# A helical minibinder for a gamma-glutamylcyclotransferase

A surface made of loops and short stretches of helix poses a mixed chemical problem. A binder has to cover small nonpolar side chains while finding partners for the charges and exposed backbone between them. Here that surface belonged to the gamma-glutamylcyclotransferase of Persicimonas caeni, and the binder was a 90-residue minibinder.

Target sequence: MTVRTEQMTRLFVYGTLRPSESRWPAIEEFVARAEPAKLEGFRMHALPEGYPAIEPGQGEVIGTLLHLEPALVVAALAKADQIEGYIEGSPDSLYERVVVDVGGADAYTYVYHPNRRDHLHTRGRLIESGDWLNRG

Starting binder: NEELTEEEREEEEDLAIQYRGKEALEEIKEALKNGDLDRILEVLKELKREFKGSPMFDDFLKVMRKLMRKYGVSEEEIDKIEREVESVDQ

Predicted complex (target, then binder):
Amino acid sequence: MTVRTEQMTRLFVYGTLRPSESRWPAIEEFVARAEPAKLEGFRMHALPEGYPAIEPGQGEVIGTLLHLEPALVVAALAKADQIEGYIEGSPDSLYERVVVDVGGADAYTYVYHPNRRDHLHTRGRLIESGDWLNRG
Amino acid sequence: NEELTEEEREEEEDLAIQYRGKEALEEIKEALKNGDLDRILEVLKELKREFKGSPMFDDFLKVMRKLMRKYGVSEEEIDKIEREVESVDQ
């Protein structure tokens, strides 16, 4: 008997990759289902570039938990990484892909790269609602 | 690797299937842009053999059906492709 080790198939999105948002069409084909979700312990800023960024902090982030097709997780993450400007090991990445707890389940998400903290804090606007779709 | 647990060996196999699936997806997208349905069928048949009965092939095929529909392939042609892929010996 062989039991396959399950890979992580969950991706929490909170900005332009949410369903009906501008980048959703680029990843839609990889998504088996999507459900509303919240990420505790993070706070969100709106960046002047026109997209949100989150970092650890007091608060919660409103988003969507995407359940990726198991056969295409590698392809889905490669595409999402491209969109988010994540390059593994690069200090020049725009976002980092990390594992977080979303409602008791592990999921990938994209947090603003630590090297860009000054930009986030000097140019960003705190979104008190934690929700890109309710950013004021 | 002779030191891998059964669980680790299965993880390596799953990853290999995932990378091969990504390559196949790219090949199929290119073929769809060119309208080359024979090429799509060729890639899917090869992939089915490489998946060796893995249930991931059925998941992959489900996505391919959606993708072919998105590119305007008729339901009749999609059904024909799926029937030909289903007939591939293991």

All structures and all changes in binding were predicted by computation, and none was confirmed by measurement. Each variant was made from, and compared with, the best design so far, called the reference. The first reference was the starting binder, for which no reliable bound position could be modelled.

## The binder's first helix

The pair E10W and E13D was evaluated for its predicted effect on binding, and the call was unfavorable. In helix 1, one glutamate became a large aromatic residue and another a shorter acid. The binder still had no dependable placement, so contacts could not explain the loss. Neither substitution was kept.

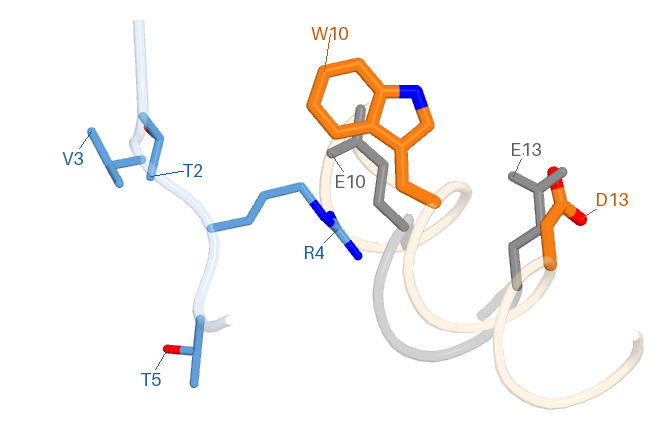
E10W and E13D near the target's Val3, Arg4 and Thr5, with old side chains in gray, new ones in orange and target residues in blue. Each close-up shows one of several predicted models, with close polar atoms joined by dashes; some don't hold up in repeat predictions, and the text doesn't count them.

After E13S and D14S, the modelled interface was plausibly as stable as before. Two acids on helix 1 gave way to small hydroxyl side chains, but neither serine made lasting contact with the target. Removing this charge brought no evident benefit, and the reference stood.

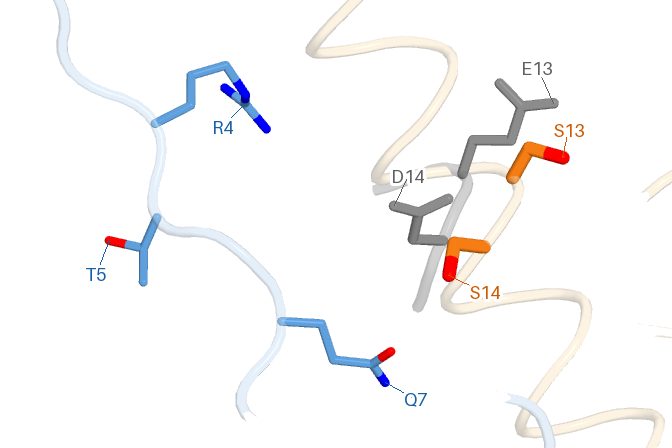
E13S and D14S with the target's Arg4, Thr5 and Gln7.

Against the reference, E10L with D14E was predicted to leave binding about unchanged. Leucine offered nonpolar surface and glutamate a longer reach than aspartate, yet neither found a consistent partner on the target. The pair was not carried forward.

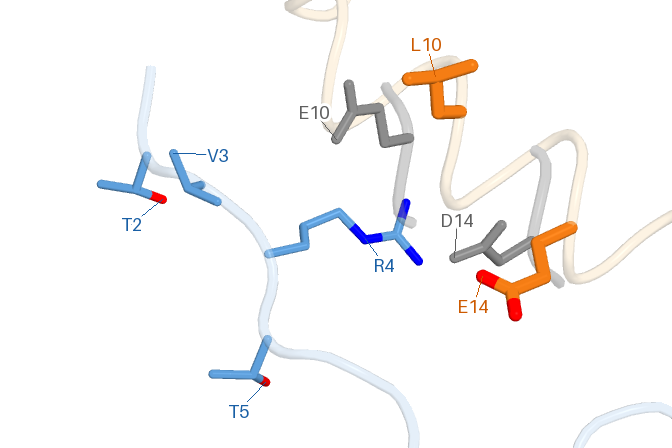
E10L and D14E with the target's Thr2, Val3, Arg4 and Thr5.

When E10K and L25P were introduced, predicted binding declined, and the variant was dropped. Its placement remained uncertain. Proline lacks the backbone NH that a helix needs, so Pro25 may have disrupted helix 1, although its effect could not be separated from the charge reversal at position 10.

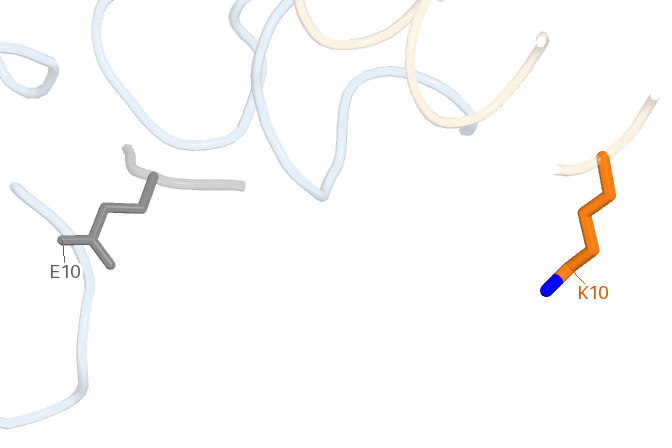
E10K, with the old binder laid onto the new pose and no target residue near enough to draw.

## The third helix and the two target loops

With E10N and K66P in place, the binder underperformed the reference in the prediction and was set aside. No trustworthy complex emerged. A proline in helix 3 could have strained the fold, but the variant also lost a positive charge there and an acid in helix 1, leaving the cause open.

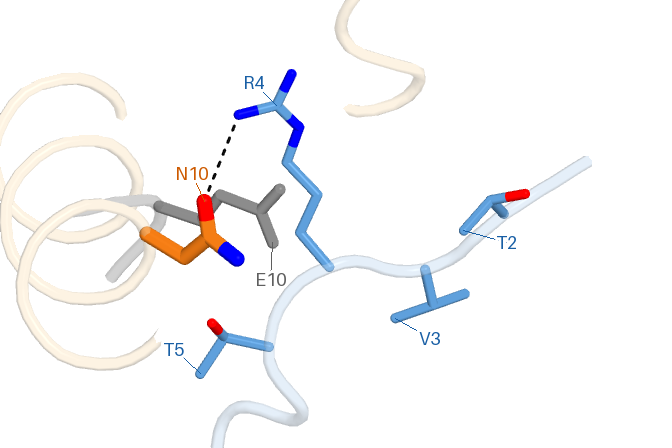
E10N with the target's Thr2, Val3, Arg4 and Thr5.

Following K66Q alone, predicted binding was reduced, so Lys66 stayed. Glutamine suits a helix well, which suggested that the lysine itself mattered, perhaps for its positive charge in a very acidic binder. Neither design docked clearly enough for contacts to support that idea.

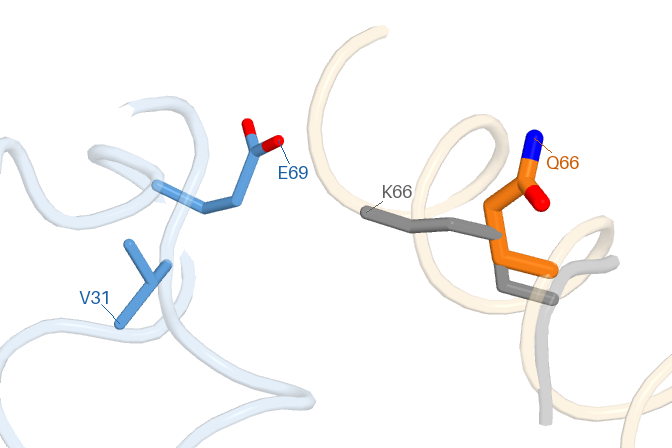
K66Q with the target's Val31 and Glu69.

E7A was assessed next, and the predicted effect on binding was neutral. The binder's new Ala7, early in helix 1, rested against the target's Val3. A methyl group buries little surface, which may be why the contact brought no clear gain. The starting binder remained the reference.

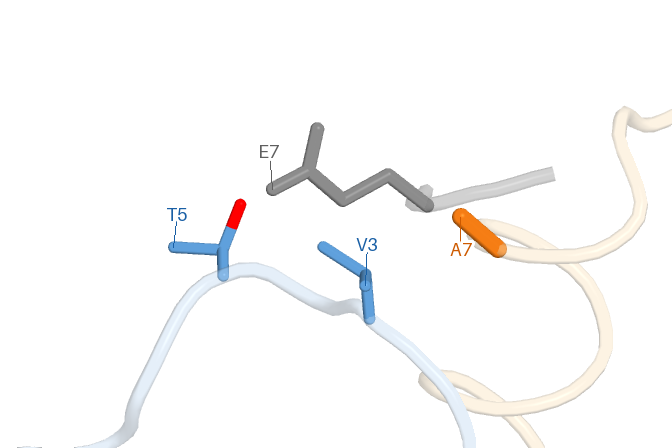
E7A with the target's Val3 and Thr5.

After D59N, the modelled interface was plausibly far more stable, and this variant became the reference. With Asp59 the binder had lacked a defined position. Asn59, in helix 3, hydrogen bonded to the target's Glu69 and to the backbone of Ala71, and lay against Pro70 and Ala71.

Aspartate and asparagine are nearly the same size, so the gain probably came from their chemistry. A carboxylate would repel Glu69 and has no hydrogen to offer it, whereas an amide is neutral and can both donate and accept hydrogen bonds.

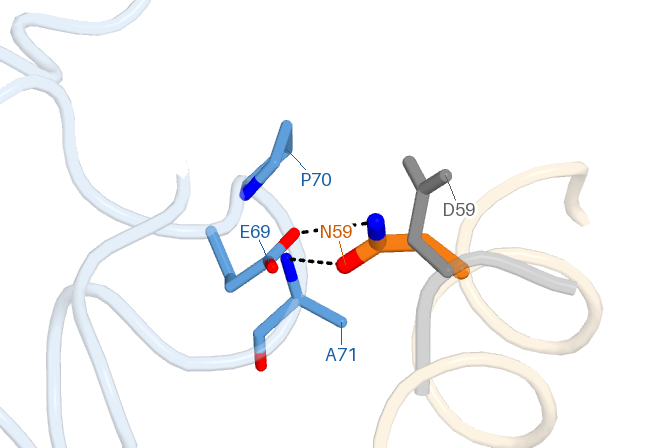
D59N with the target's Glu69, Pro70 and Ala71.

Against this reference, Q18W with M56L was predicted to give a far poorer binder, and both were rejected. In helix 1, Gln18 had hydrogen bonded to the target backbone at Pro70, Val73 and Val74 and touched the Val74 side chain. In helix 3, Met56 had covered Pro70 and Ala71. The variant no longer docked reliably. A bulky indole could hardly reproduce the amide's bonds, and branched leucine may have fitted less well than flexible methionine, but neither was tested alone.

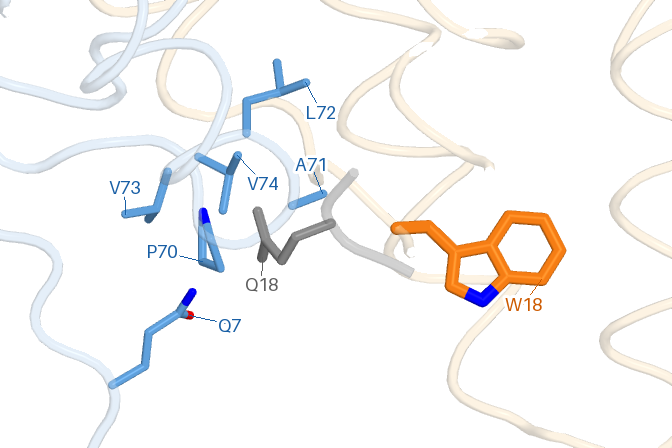
Q18W, with the variant laid onto the earlier design's pose, beside the target's Gln7 and Pro70 through Val74.

When E8Q and E11Y were introduced, predicted binding improved, and the pair was carried forward. Neither helix 1 glutamate had held a steady contact. Tyr11 now lay along the target's Thr5, Glu6 and Gln7, while Gln8 grazed Val3 and Thr5. A flat aromatic ring is well suited to covering an extended loop, and removing acids near Glu6 may also have helped, though the two substitutions were not separated.

Elsewhere, the binder's Gln18 gained contact with the target's Gln7, and its Lys22 with Val74. The improvement came despite the loss of a salt bridge from the binder's Asp14 to Arg4, and of Gln18's bonds to the Val73 and Val74 backbone.

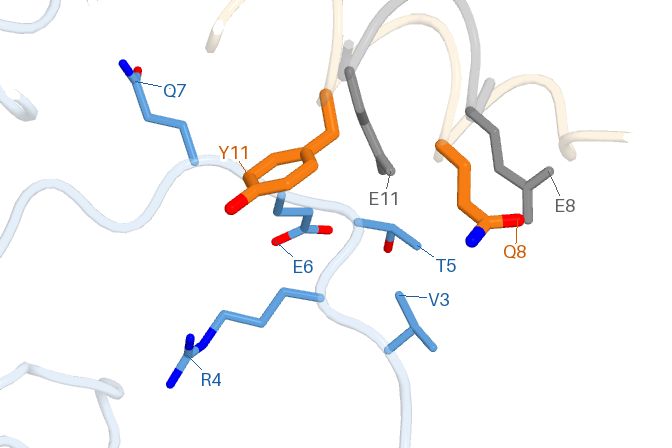
E8Q and E11Y, with the old binder laid onto the new pose, beside the target's Val3 through Gln7.

## The patch around Leu72 and Val74

With F60H and V63S in place, the binder fell far below the reference in the prediction and was discarded. On helix 3, Phe60 had packed against the target's Ala71 and Leu72, and Val63 against Glu69 and Leu72. Both replacements were more polar, and the defined binding position disappeared. Together they probably removed the nonpolar cover over Leu72.

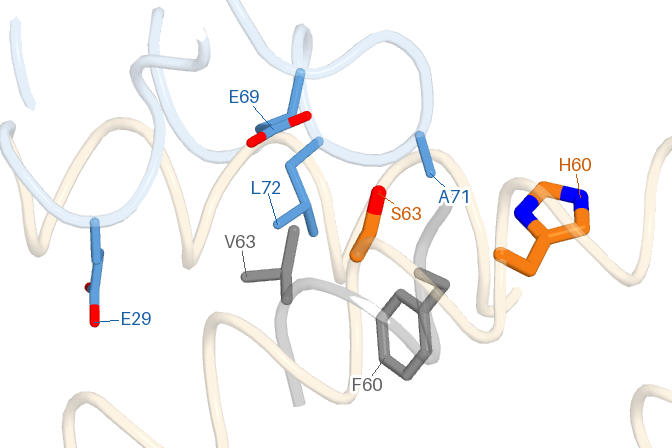
F60H and V63S, with the variant laid onto the earlier design's pose, beside the target's Glu69, Ala71 and Leu72.

Following F60L and K66Y, predicted binding was greatly reduced, and the reference was retained. The variant had no reliable placement. Leucine kept position 60 nonpolar but offered less surface to the target's Ala71 and Leu72. Tyrosine removed a lysine that had only brushed Glu69, though its charge could have acted at a distance. Since Lys66 had already proved sensitive to replacement, the loss could not be assigned to Phe60 alone.

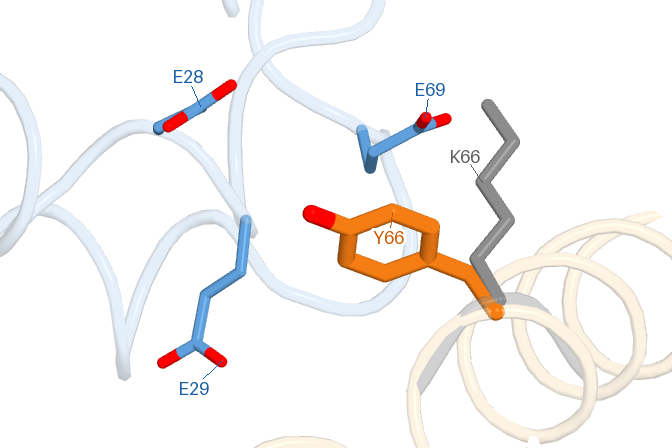
K66Y, with the variant laid onto the earlier design's pose, beside the target's Glu28, Glu29 and Glu69.

D14N with Y19I was evaluated, and the computed call on binding was favorable, making this the new reference. Asp14 had by now no stable partner, whereas Asn14 lay against the target's Gln7. Ile19 kept the contact that Tyr19 had made with Val74. The binder's Tyr11 gained a backbone hydrogen bond with Gln7 and Met56 gained contact with Pro70, while Gln18 stopped packing on Gln7. A neutral amide beside a glutamine and an aliphatic group beside a valine were both sensible matches, and either could have contributed.

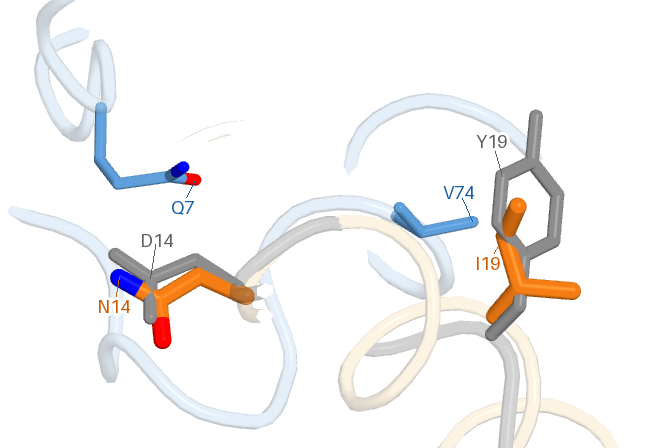
D14N and Y19I with the target's Gln7 and Val74.

After V63A, the modelled interface was plausibly about as stable as before, and Val63 was kept. Alanine still reached the target's Leu72 but no longer Glu69, while the binder's Gln18 picked up contact with Ala71. A small nonpolar side chain thus seemed sufficient at position 63.

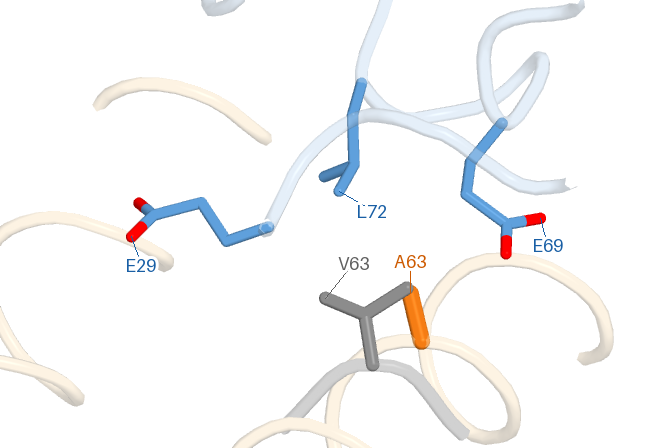
V63A with the target's Glu29, Glu69 and Leu72.

## Ala71 and its surroundings

Against the reference, K22L with N59H was predicted to leave a much poorer binder, so neither was adopted. Lys22 had stretched across the target's Val74, Ala75 and Ala78, but the shorter leucine reached only Ala75. His59 merely skimmed Ala71, losing both of Asn59's hydrogen bonds and its packing on Pro70. The ring probably could not match the amide's geometry, although the change at 22 may have shared the cost.

The binder's Tyr11 also lost its bond to the target's Gln7, Asn14 its contact with that residue, and Ile19 its contact with Val74. Gln18 gained contact with Ala71 and bonds to the Val73 and Val74 backbone, evidently without compensating.

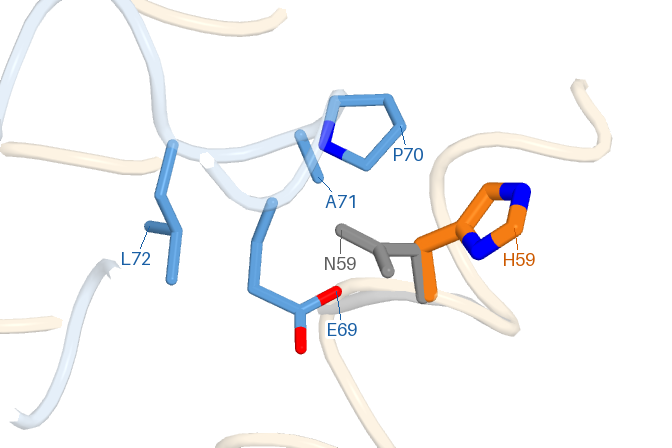
N59H with the target's Glu69, Pro70, Ala71 and Leu72.

When G21A and Y71K were introduced, predicted binding improved, and both entered the reference. Gly21 had made no regular contact, and Ala21 only just reached the target's Ala71. The binder's own position 71, in helix 3, had no steady contact as either tyrosine or lysine. Contacts therefore explained little. Alanine may have steadied helix 1, or the added positive charge may have suited the target's acidic residues.

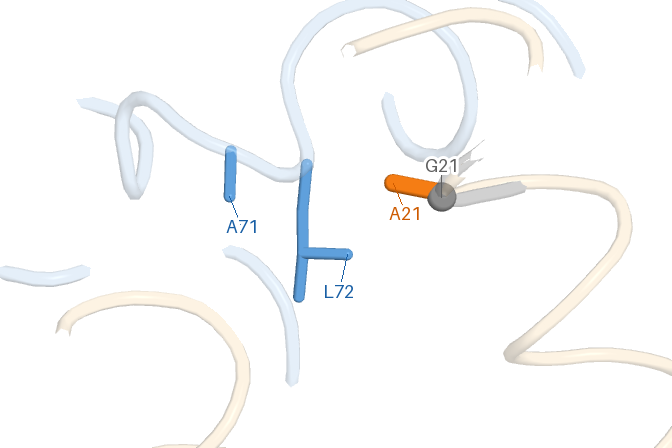
G21A with the target's Ala71 and Leu72.

With Q18E in place, the binder was predicted to underperform the reference by a wide margin, and Gln18 stayed. Glu18 still hydrogen bonded to the target's Gln7 and touched Val74, but the bond to the Pro70 backbone was gone. Proline's backbone can only accept a hydrogen bond, through its carbonyl, and a charged glutamate side chain cannot donate one. That mismatch probably explains why the binder shifted, losing the Tyr11 bond and the Asn14 contact with Gln7.

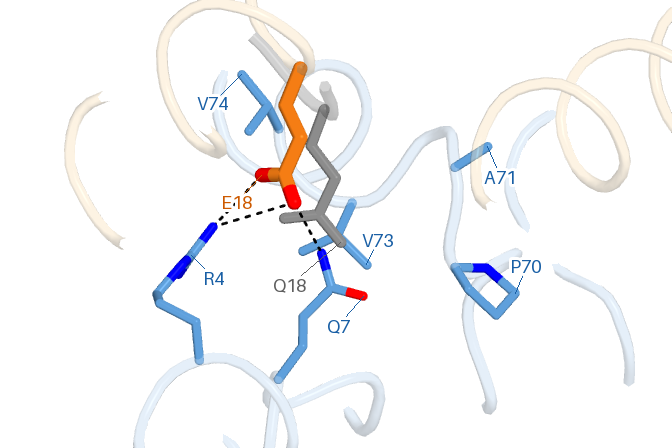
Q18E with the target's Gln7, Pro70, Ala71 and Val74.

Following L15W, predicted binding was sharply reduced, and the substitution was rejected. Leu15, in helix 1, had lightly touched the target's Gln7 and Val74. Trp15 packed more fully on Val74, and the binder's Gln18 gained contact with Ala71 and bonds to the Val73 and Val74 backbone. However, Tyr11 lost its bond to Gln7 and Asn14 its contact there. The large ring may have levered this part of the helix away from the N-terminal loop.

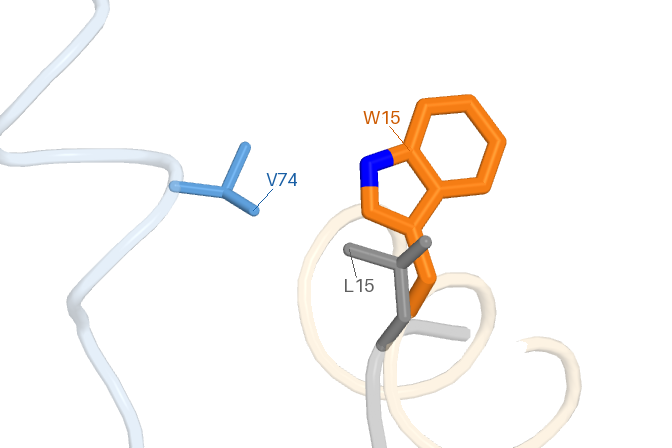
L15W with the target's Val74.

N14E with V63Y was assessed for its predicted effect on binding, and the call was strongly unfavorable. Asn14 had rested on the target's Gln7, and Val63 on Glu69 and Leu72, but the variant could not be placed with confidence and was not kept. Tyrosine may have been too large for a spot where alanine sufficed, and Glu14 restored an acid beside the N-terminal loop. Their separate effects were unknown.

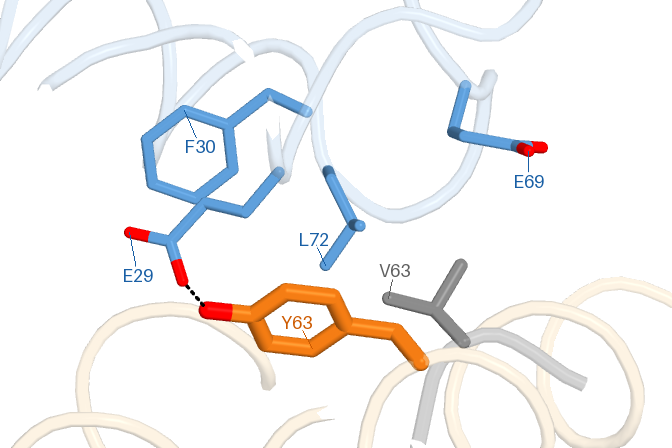
V63Y with the target's Glu29, Phe30, Glu69 and Leu72.

## What the site asks of a binder

The best design overall carried E8Q, E11Y, D14N, Y19I, G21A, D59N and Y71K. It was predicted to bind far better than the starting binder, through a confidently modelled interface.

Final binder: NEELTEEQREYEENLAIQIRAKEALEEIKEALKNGDLDRILEVLKELKREFKGSPMFDNFLKVMRKLMRKKGVSEEEIDKIEREVESVDQ

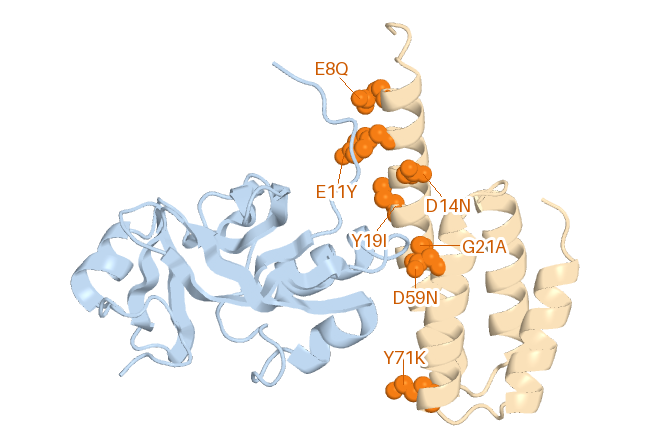
The final complex, with the target in pale blue, the binder in pale orange and side chains that differ from the start as orange spheres.

The predictions favored two neutral amides on the binder: Asn59, bonding to the target's Glu69 and Ala71 backbone, and Gln18, bonding to Gln7 and the Pro70 backbone. These positions had the clearest evidence, since at each the acid of matching size fared far worse in a single substitution.

Around them, the models favored nonpolar cover. The binder's Met56 and Phe60, with a small residue at 63, covered the target's Pro70, Ala71 and Leu72. Ile19 and the long chain of Lys22 met the Val74 helix. Along the target's N-terminal loop, the preferred design placed aromatic Tyr11 and neutral Gln8 and Asn14. Most of this support came from paired substitutions. At the rim, the binder's Leu25 touched Phe30, and Lys29 and Lys62 formed salt bridges with Glu29 and Glu69, though none of the three was tested alone.

The predictions argued against acids at 18 and 59, tryptophan at 15 and replacing Lys66. Less directly, they disfavored prolines within the helices, polar residues over Leu72 and a large ring at 63. They favored keeping hold of both target loops, as variants that gained bonds near Val74 while loosening their grip on Gln7 were expected to bind much more weakly.